# Design review: a nanobody against a Pseudomonas DUF6957 domain-containing protein

Target sequence: MSEDVERSMFDWLEGPSLVAEGLDATLQDALRLVEECFPERSFCIVREWCWIEFSASPLIKQRMAAQGELPALLFASEIVYDSRDRFRPGRGVRTSFLAARHEGPFFVTKNTVYVLLGFGRRKRAKFDPLSLLF

Starting nanobody, numbered sequentially along the chain: EVQLVESGGGLVQPGGSLTLSCAASGFISTLEITAWYRQAPGKKRELVAGITDDGDTRYMDSVKGRFTISRDNAKNSVYLQMNSLRAEDTAVYYCAAIKDYLQSPFGELDYWGQGTLVTVSS

The predicted pose of the binder on its target:
Amino acid sequence: MSEDVERSMFDWLEGPSLVAEGLDATLQDALRLVEECFPERSFCIVREWCWIEFSASPLIKQRMAAQGELPALLFASEIVYDSRDRFRPGRGVRTSFLAARHEGPFFVTKNTVYVLLGFGRRKRAKFDPLSLLF
Amino acid sequence: EVQLVESGGGLVQPGGSLTLSCAASGFISTLEITAWYRQAPGKKRELVAGITDDGDTRYMDSVKGRFTISRDNAKNSVYLQMNSLRAEDTAVYYCAAIKDYLQSPFGELDYWGQGTLVTVSS
């Protein structure tokens, strides 16, 4: 059931993207890093990730900012570790919107810090509300 | 709370037409996205068409040019005009909606109808 929903969002995963380097580290080093940088935060370590930055109208960006969110999403095809055991390891994840920009290999949402392990992709896409259905 | 009720399904021959209607119990103007989904026997449910409160539309490739989604706030309804029907269009069709798409980033629909059966058969 959840896998069917994730397949519907592939429209944003298509098209050109840039290879991007995340954290080049062992799992233990990644665990230490996230706990040092974001103590007491829930976190998830992921591989095969894609960071999507959306271009969106000023009105949409203003609505997102009012909720503490920025126009970006992360997809990852592999969860390596989840501090709350919410997701099964080896399964994919689609995040909520970005909540804050940080230096380093972190995609930070309101509830979860995603540690970006290894190489992934970055891309831009136009925000289209109807793409949320696919 | 919004309730969605579909109507207009039935048996039709290939090449024929049907109009599906989705009536809302609350004001449809409070729904930012309304969509039609369908599910054929033994297949996964799939998006057919969607429409925003601003009137933007999007269609799955196999129905482009044959199906038209529309929205009429005065009649509190969303429609799916289906032309040039084919056997592969046979499915239960569902109306669904999102109230605020910024709070549903993963395609989770807030409201679903009960479905209406469309059968395309000779």

All structures here are generated by a model, and every effect on binding is predicted by scoring those interfaces rather than measured.

## Arg58→Lys

Arg58→Lys, in CDR2, gives a better predicted binder than the starting design and becomes the reference. Like arginine, lysine forms salt bridges with target Asp11 and Asp128, hydrogen bonds to Ser131 and lies against Leu130 and Phe134. A positive charge on a long, flexible stem suits this mix of acidic and nonpolar partners, but the unchanged contacts do not explain lysine's advantage.

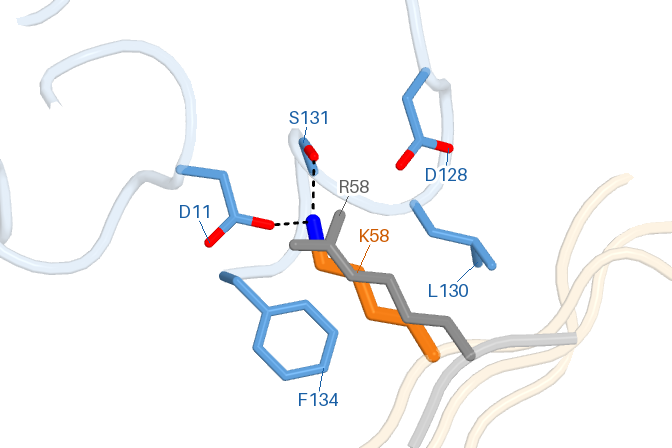
Arg58→Lys, with the old side chain in gray, the new one in orange, and target Asp11, Asp128, Leu130, Ser131 and Phe134 in blue. Here and below, any dashes link polar atoms that lie close in one sampled model; the text goes by what most predictions agree on, which may be fewer bonds.

## Gly50→Leu

With Gly50→Leu in CDR2, the candidate is far inferior by the score, so glycine stays. Gly50 only grazes target Leu130, and the leucine variant cannot be placed reliably on the target. A likely reading is that the surfaces approach too closely here to admit a bulky side chain.

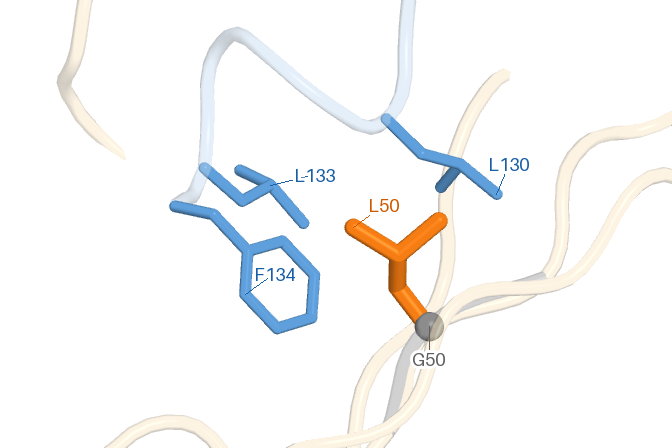
Gly50→Leu, laid onto the earlier design's pose, with target Leu130, Leu133 and Phe134.

## Tyr101→Leu

The CDR3 mutation Tyr101→Leu underperforms severely in silico and is dropped. Tyrosine rests against a hydrophobic patch formed by target Phe127, Pro129 and Leu132, whereas leucine yields no trustworthy model of the complex. Hydrophobicity alone appears insufficient, perhaps because leucine lacks the reach and flat face of the ring.

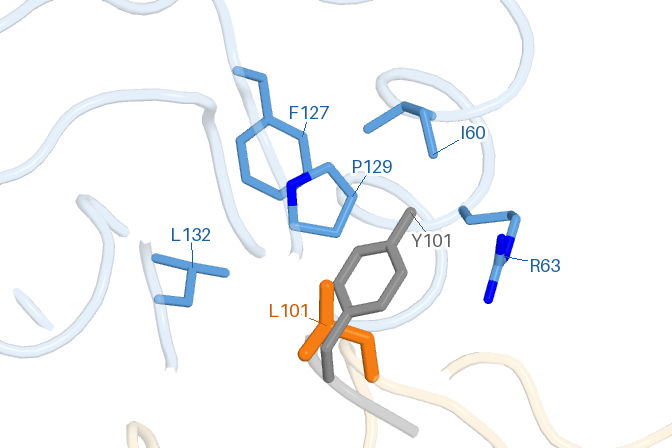
Tyr101→Leu beside target Ile60, Arg63, Phe127, Pro129 and Leu132.

## Thr52→Phe

Thr52→Phe, in CDR2, makes a much poorer predicted binder, and the reference stands. The compact threonine sits against target Leu130. With phenylalanine the binding mode is uncertain, which suggests, without showing it, that a large ring crowds an already close fit.

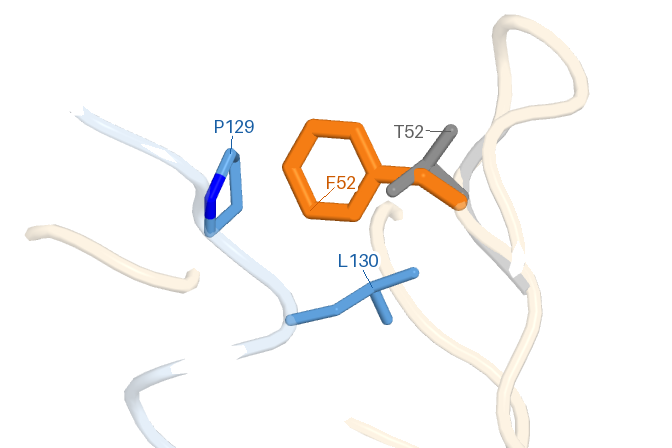
Thr52→Phe, superimposed on the earlier design's pose, with target Pro129 and Leu130.

## Gln103→Tyr

The candidate carrying Gln103→Tyr in CDR3 is inferior by the score and is set aside. Glutamine hydrogen bonds to target Gln67; tyrosine instead leans on that residue and bonds to target Glu69.

Elsewhere, binder Ala35 and Tyr37 gain contact with target Leu133, binder Ile33 loses target Leu130, and binder Phe106 exchanges target Thr95 for Trp12. The larger side chain may shift the nanobody in a way that the new contacts do not repay.

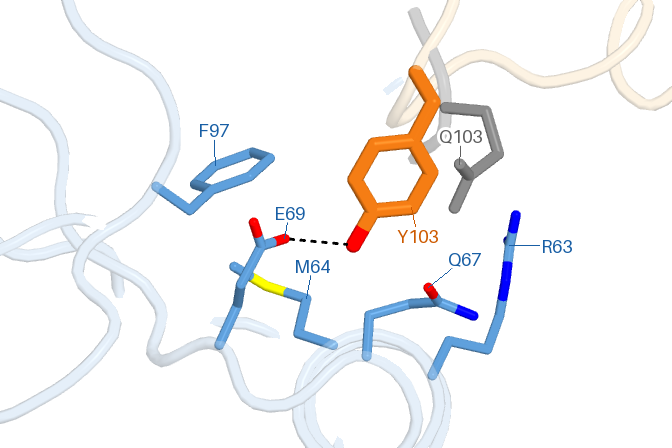
Gln103→Tyr with target Arg63, Met64, Gln67, Glu69 and Phe97.

## Asp56→Trp

In CDR2, Asp56→Trp underperforms the reference in silico and is not kept. Aspartate merely brushes target Leu130, and tryptophan, despite its size, only skims Asp128 and Leu130, so it probably buries little of its ring. Binder Gly107 gains a backbone hydrogen bond with target Leu132 and binder Leu109 meets target Leu133, but binder Phe106 loses its contact with target Thr95.

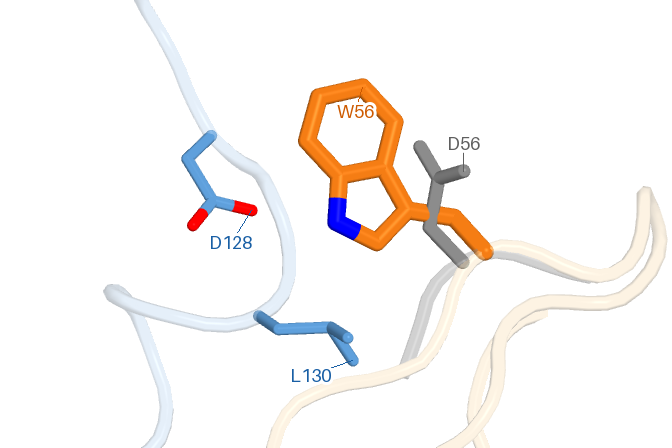
Asp56→Trp near target Asp128 and Leu130.

## Phe106→Tyr

Phe106→Tyr, in CDR3, is about level with the reference by the score, and phenylalanine is retained. Either residue makes a backbone hydrogen bond to target Arg94 and packs against Arg94 and Thr95. Tyrosine trades packing against target Ser96 for a hydrogen bond to its backbone, while binder Leu109 picks up target Leu133. The site seems to accept a polar group on the ring, with no net gain in this case.

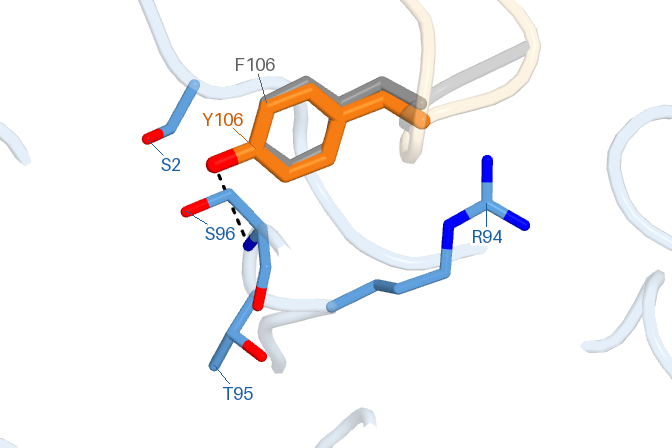
Phe106→Tyr alongside target Ser2, Arg94, Thr95 and Ser96.

## Tyr101→Phe

Tyr101→Phe removes a hydroxyl from CDR3 and produces a poorer predicted binder, so tyrosine remains. Phenylalanine keeps the contacts with target Phe127, Pro129 and Leu132 and adds Ile60 and Arg63. Binder Leu109 also gains target Leu133, while binder Phe106 parts from target Thr95.

The penalty is milder than with leucine, consistent with a need for an aromatic ring. The hydroxyl has no identified partner, so the contacts leave its benefit unexplained.

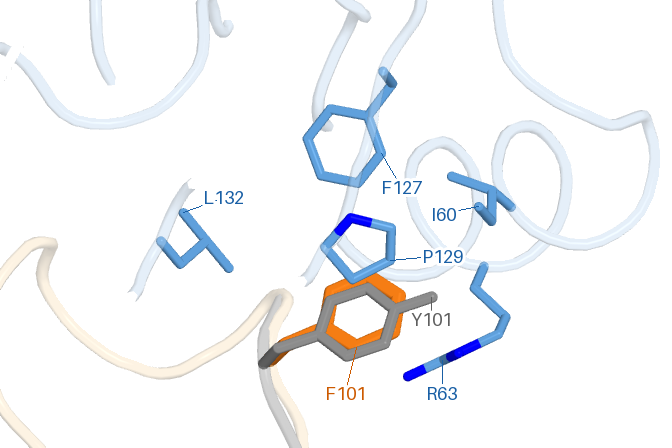
Tyr101→Phe among target Ile60, Arg63, Phe127, Pro129 and Leu132.

## Phe106→Pro

By the score, Phe106→Pro in CDR3 is inferior, and it is discarded. Phenylalanine's packing along target Arg94, Thr95 and Ser96 dwindles to glancing contact with these residues and Leu132, and the backbone hydrogen bond to Arg94 disappears. Proline has no aromatic face and restricts the backbone, either of which could be responsible. New contacts from binder Tyr37 and Leu109 to target Leu133 apparently do not compensate.

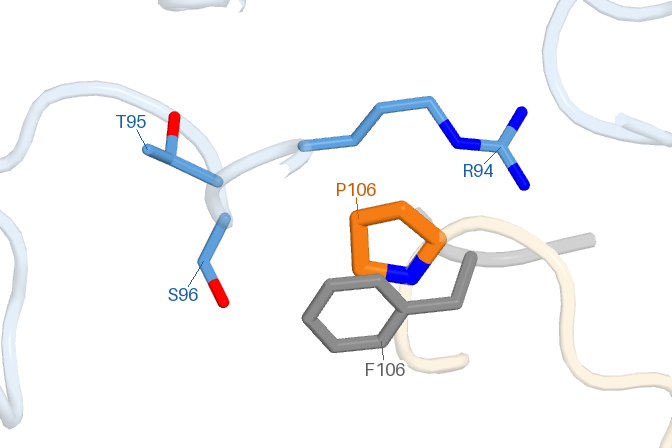
Phe106→Pro with target Arg94, Thr95 and Ser96.

## Tyr101→Val

Tyr101→Val turns the reference into a far poorer predicted binder and is rejected. Where the CDR3 tyrosine spans target Phe127, Pro129 and Leu132, valine gives no dependable bound arrangement. Its short, branched side chain presumably cannot cover the patch, in keeping with the leucine result.

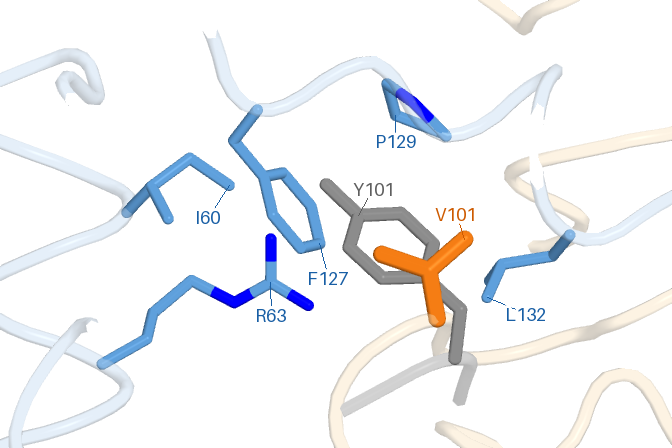
Tyr101→Val shown with target Ile60, Arg63, Phe127, Pro129 and Leu132.

## Pro105→Asp

The CDR3 candidate Pro105→Asp underperforms in silico, leaving the reference unchanged. Proline lies against target Ser96 and Phe97 and makes a backbone hydrogen bond to Arg94; aspartate has only faint contact with Arg94 and Leu132.

Binder Ala35 and Tyr37 gain target Leu133 and binder Gly107 bonds to target Leu132, while binder Phe106 loses target Thr95. Proline probably both shapes the loop and offers a nonpolar surface that a carboxylate cannot replace.

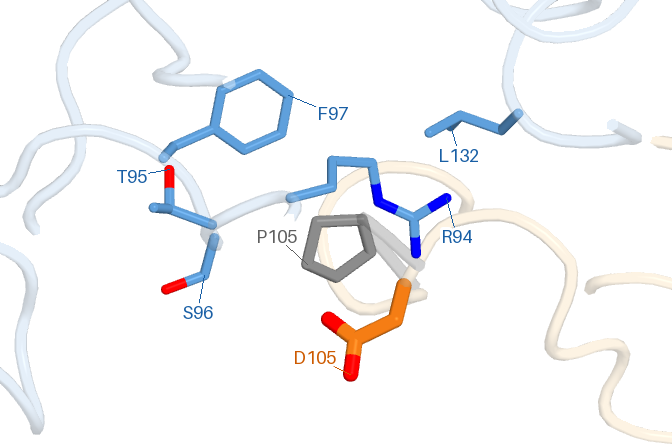
Pro105→Asp near target Arg94, Thr95, Ser96, Phe97 and Leu132.

## Leu102→Met

Leu102→Met, in CDR3, is inferior by a wide margin in the score and is not adopted. Leucine nestles among target Ile60, Arg63, Met64, Phe97 and Phe127, but the methionine variant has no convincing placement. Since both side chains are hydrophobic and similar in size, this pocket may depend on leucine's branched, less flexible shape.

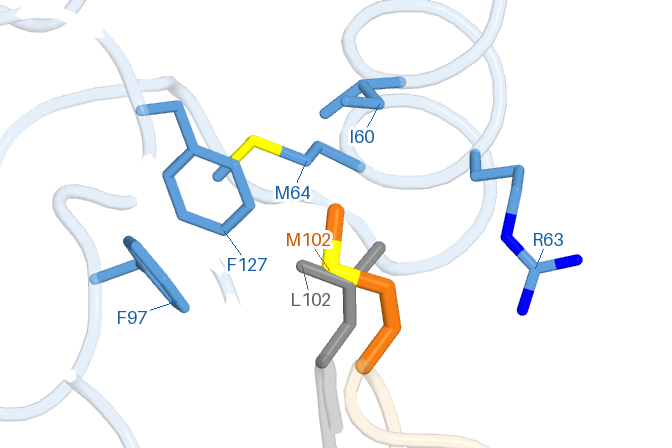
Leu102→Met amid target Ile60, Arg63, Met64, Phe97 and Phe127.

## Leu109→Pro

With Leu109→Pro in CDR3, the candidate outperforms the reference in silico and replaces it, carrying Lys58 and Pro109 forward. Leucine makes only marginal contact with target Leu133, and proline has no persistent partner on the target.

The new contacts arise in the framework, where binder Tyr37 meets target Val5 and binder Lys44 meets target Asp4 and Glu6. The benefit therefore looks indirect: proline may constrain CDR3 so that the target's N-terminal segment can settle against the framework.

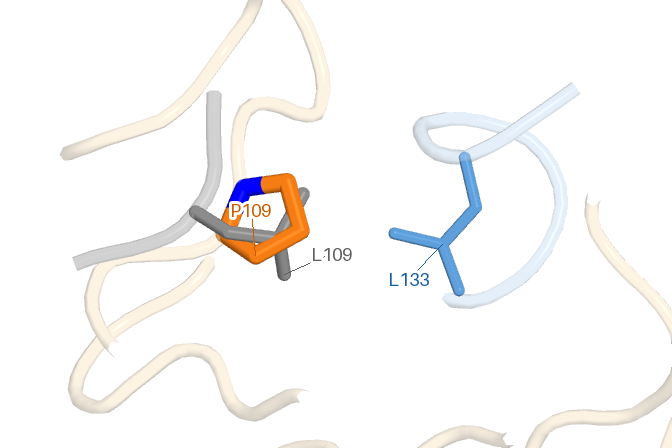
Leu109→Pro with target Leu133.

## Thr57→Ile

Thr57→Ile, in CDR2, is a poorer predicted binder than the new reference and is dropped. Both side chains only brush target Leu130, so local contacts do not explain the difference. Farther away, binder Tyr37 and Lys44 lose their packing against target Asp4, Val5 and Glu6, which may account for the decline.

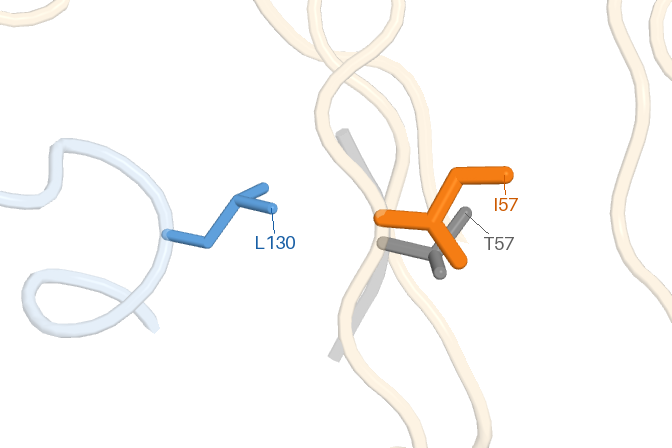
Thr57→Ile beside target Leu130.

## Glu108→Ser

The mutation Glu108→Ser in CDR3 proves inferior by the score, and glutamate stays. Glutamate lightly touches target Ser2 and Arg7, while serine holds no lasting contact. The framework contacts with target Asp4, Val5 and Glu6 vanish as well. The longer, negative side chain may help position this segment through attraction to Arg7, although no salt bridge is seen.

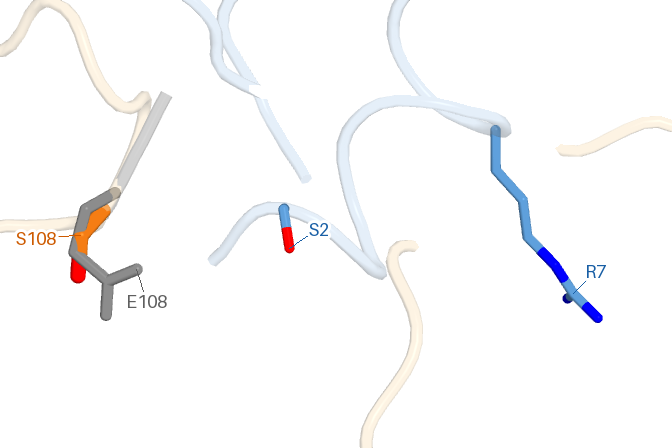
Glu108→Ser with target Ser2 and Arg7.

## Ser104→Met

In silico, the CDR3 mutation Ser104→Met underperforms and is not carried forward. Serine scarcely reaches target Leu132, whereas methionine packs against Leu133. However, binder Tyr37 and Lys44 again let go of target Asp4, Val5 and Glu6, suggesting that the local hydrophobic gain costs more elsewhere.

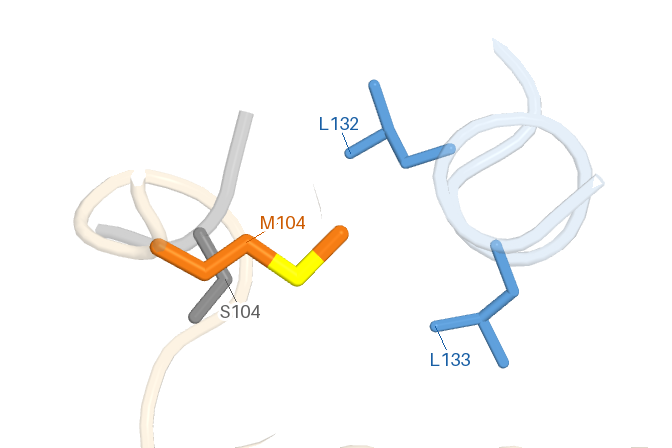
Ser104→Met next to target Leu132 and Leu133.

## Phe106→His

Phe106→His, in CDR3, is superior by the score and joins Lys58 and Pro109 in the reference. In the outgoing reference, Phe106 packs along target Arg94, Thr95 and Ser96, with its backbone hydrogen bond now directed to target Arg7. Histidine keeps that bond and the Thr95 contact, gives up the other packing, and hydrogen bonds to the backbone of Arg94.

A compact, polar ring seems to suit the exposed backbone of this target loop. Tyrosine also offers a hydrogen bond but brings no gain in the earlier background, so geometry or context probably matters too.

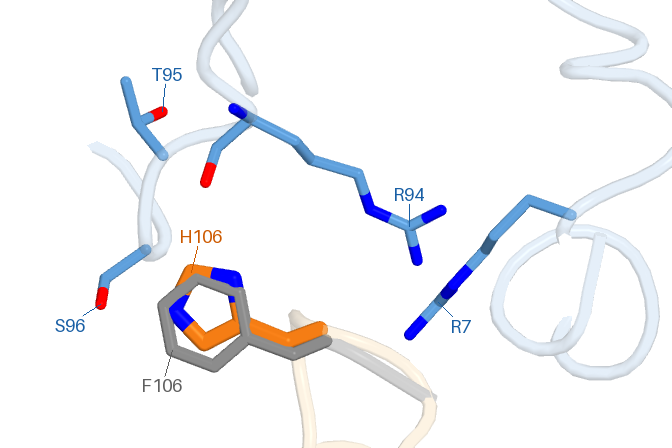
Phe106→His alongside target Arg7, Arg94, Thr95 and Ser96.

## Ile51→Asn

Ile51→Asn, in CDR2, leaves predicted binding essentially unchanged, and the reference keeps isoleucine. Neither residue does more than graze target Leu130, which may explain the tolerance. Binder Gln103 gains a hydrogen bond to target Gln67 and binder His106 packs against target Arg94, without a clear benefit.

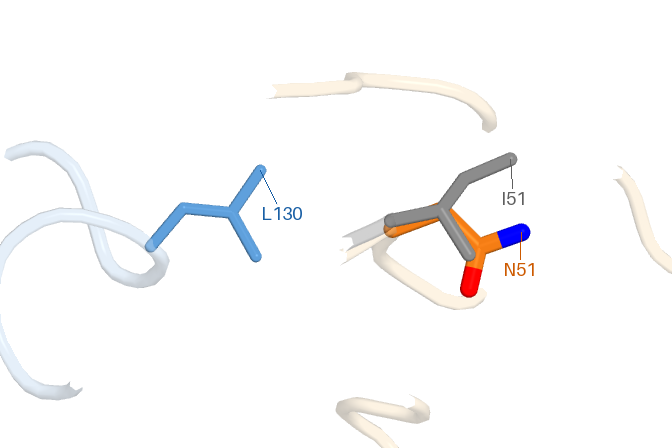
Ile51→Asn near target Leu130.

## The design with Arg58→Lys, Phe106→His and Leu109→Pro

The best design overall combines these three mutations. It is a far better predicted binder than the starting nanobody, although its interface is modelled with only moderate confidence.

Final sequence: EVQLVESGGGLVQPGGSLTLSCAASGFISTLEITAWYRQAPGKKRELVAGITDDGDTKYMDSVKGRFTISRDNAKNSVYLQMNSLRAEDTAVYYCAAIKDYLQSPHGEPDYWGQGTLVTVSS

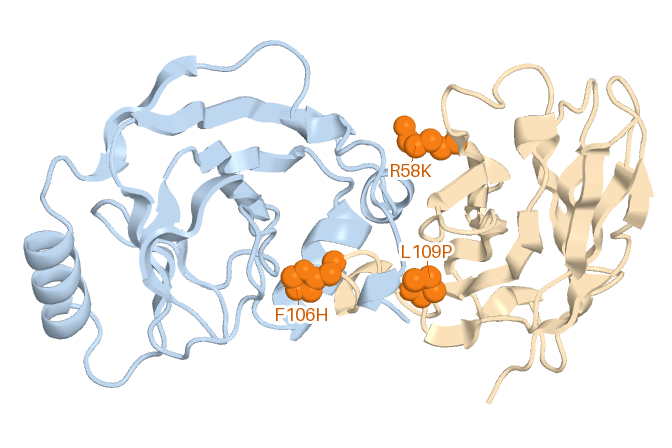
The whole final complex, with the target in pale blue, the binder in pale orange and the side chains that differ from the start as orange spheres.

## What this target wants from a binder

The predictions favor closely fitted hydrophobic anchors in CDR3. Binder position 101 needs an aromatic ring, preferably tyrosine, against target Phe127, Pro129 and Leu132, and position 102 favors leucine in the pocket around target Met64 and Phe97. Along the target's loop from Arg94 to Phe97, binder Pro105 and a compact, hydrogen-bonding histidine at 106 fare best.

Charge complements this core. Binder Lys58 pairs with target Asp11 and Asp128, and binder Glu32 and Asp100 pair with target Arg63. Those acidic binder residues are untested, as are binder Ile33 and Leu47, which cover the target's hydrophobic C-terminal end.

The target's N-terminal segment lies along binder Tyr37, Lys44, Arg45 and Trp112, an arrangement that binder Pro109 and Glu108 appear to support. It deserves checking after any mutation, because distant changes can loosen it and added local contacts do not ensure a better prediction.

The predictions argue against bulky side chains at binder positions 50 and 52, aliphatic replacements at 101 and methionine at 102 most strongly. They also disfavor the larger, more hydrophobic residues tried at 56, 57, 103 and 104, along with aspartate at 105, proline at 106 and serine at 108.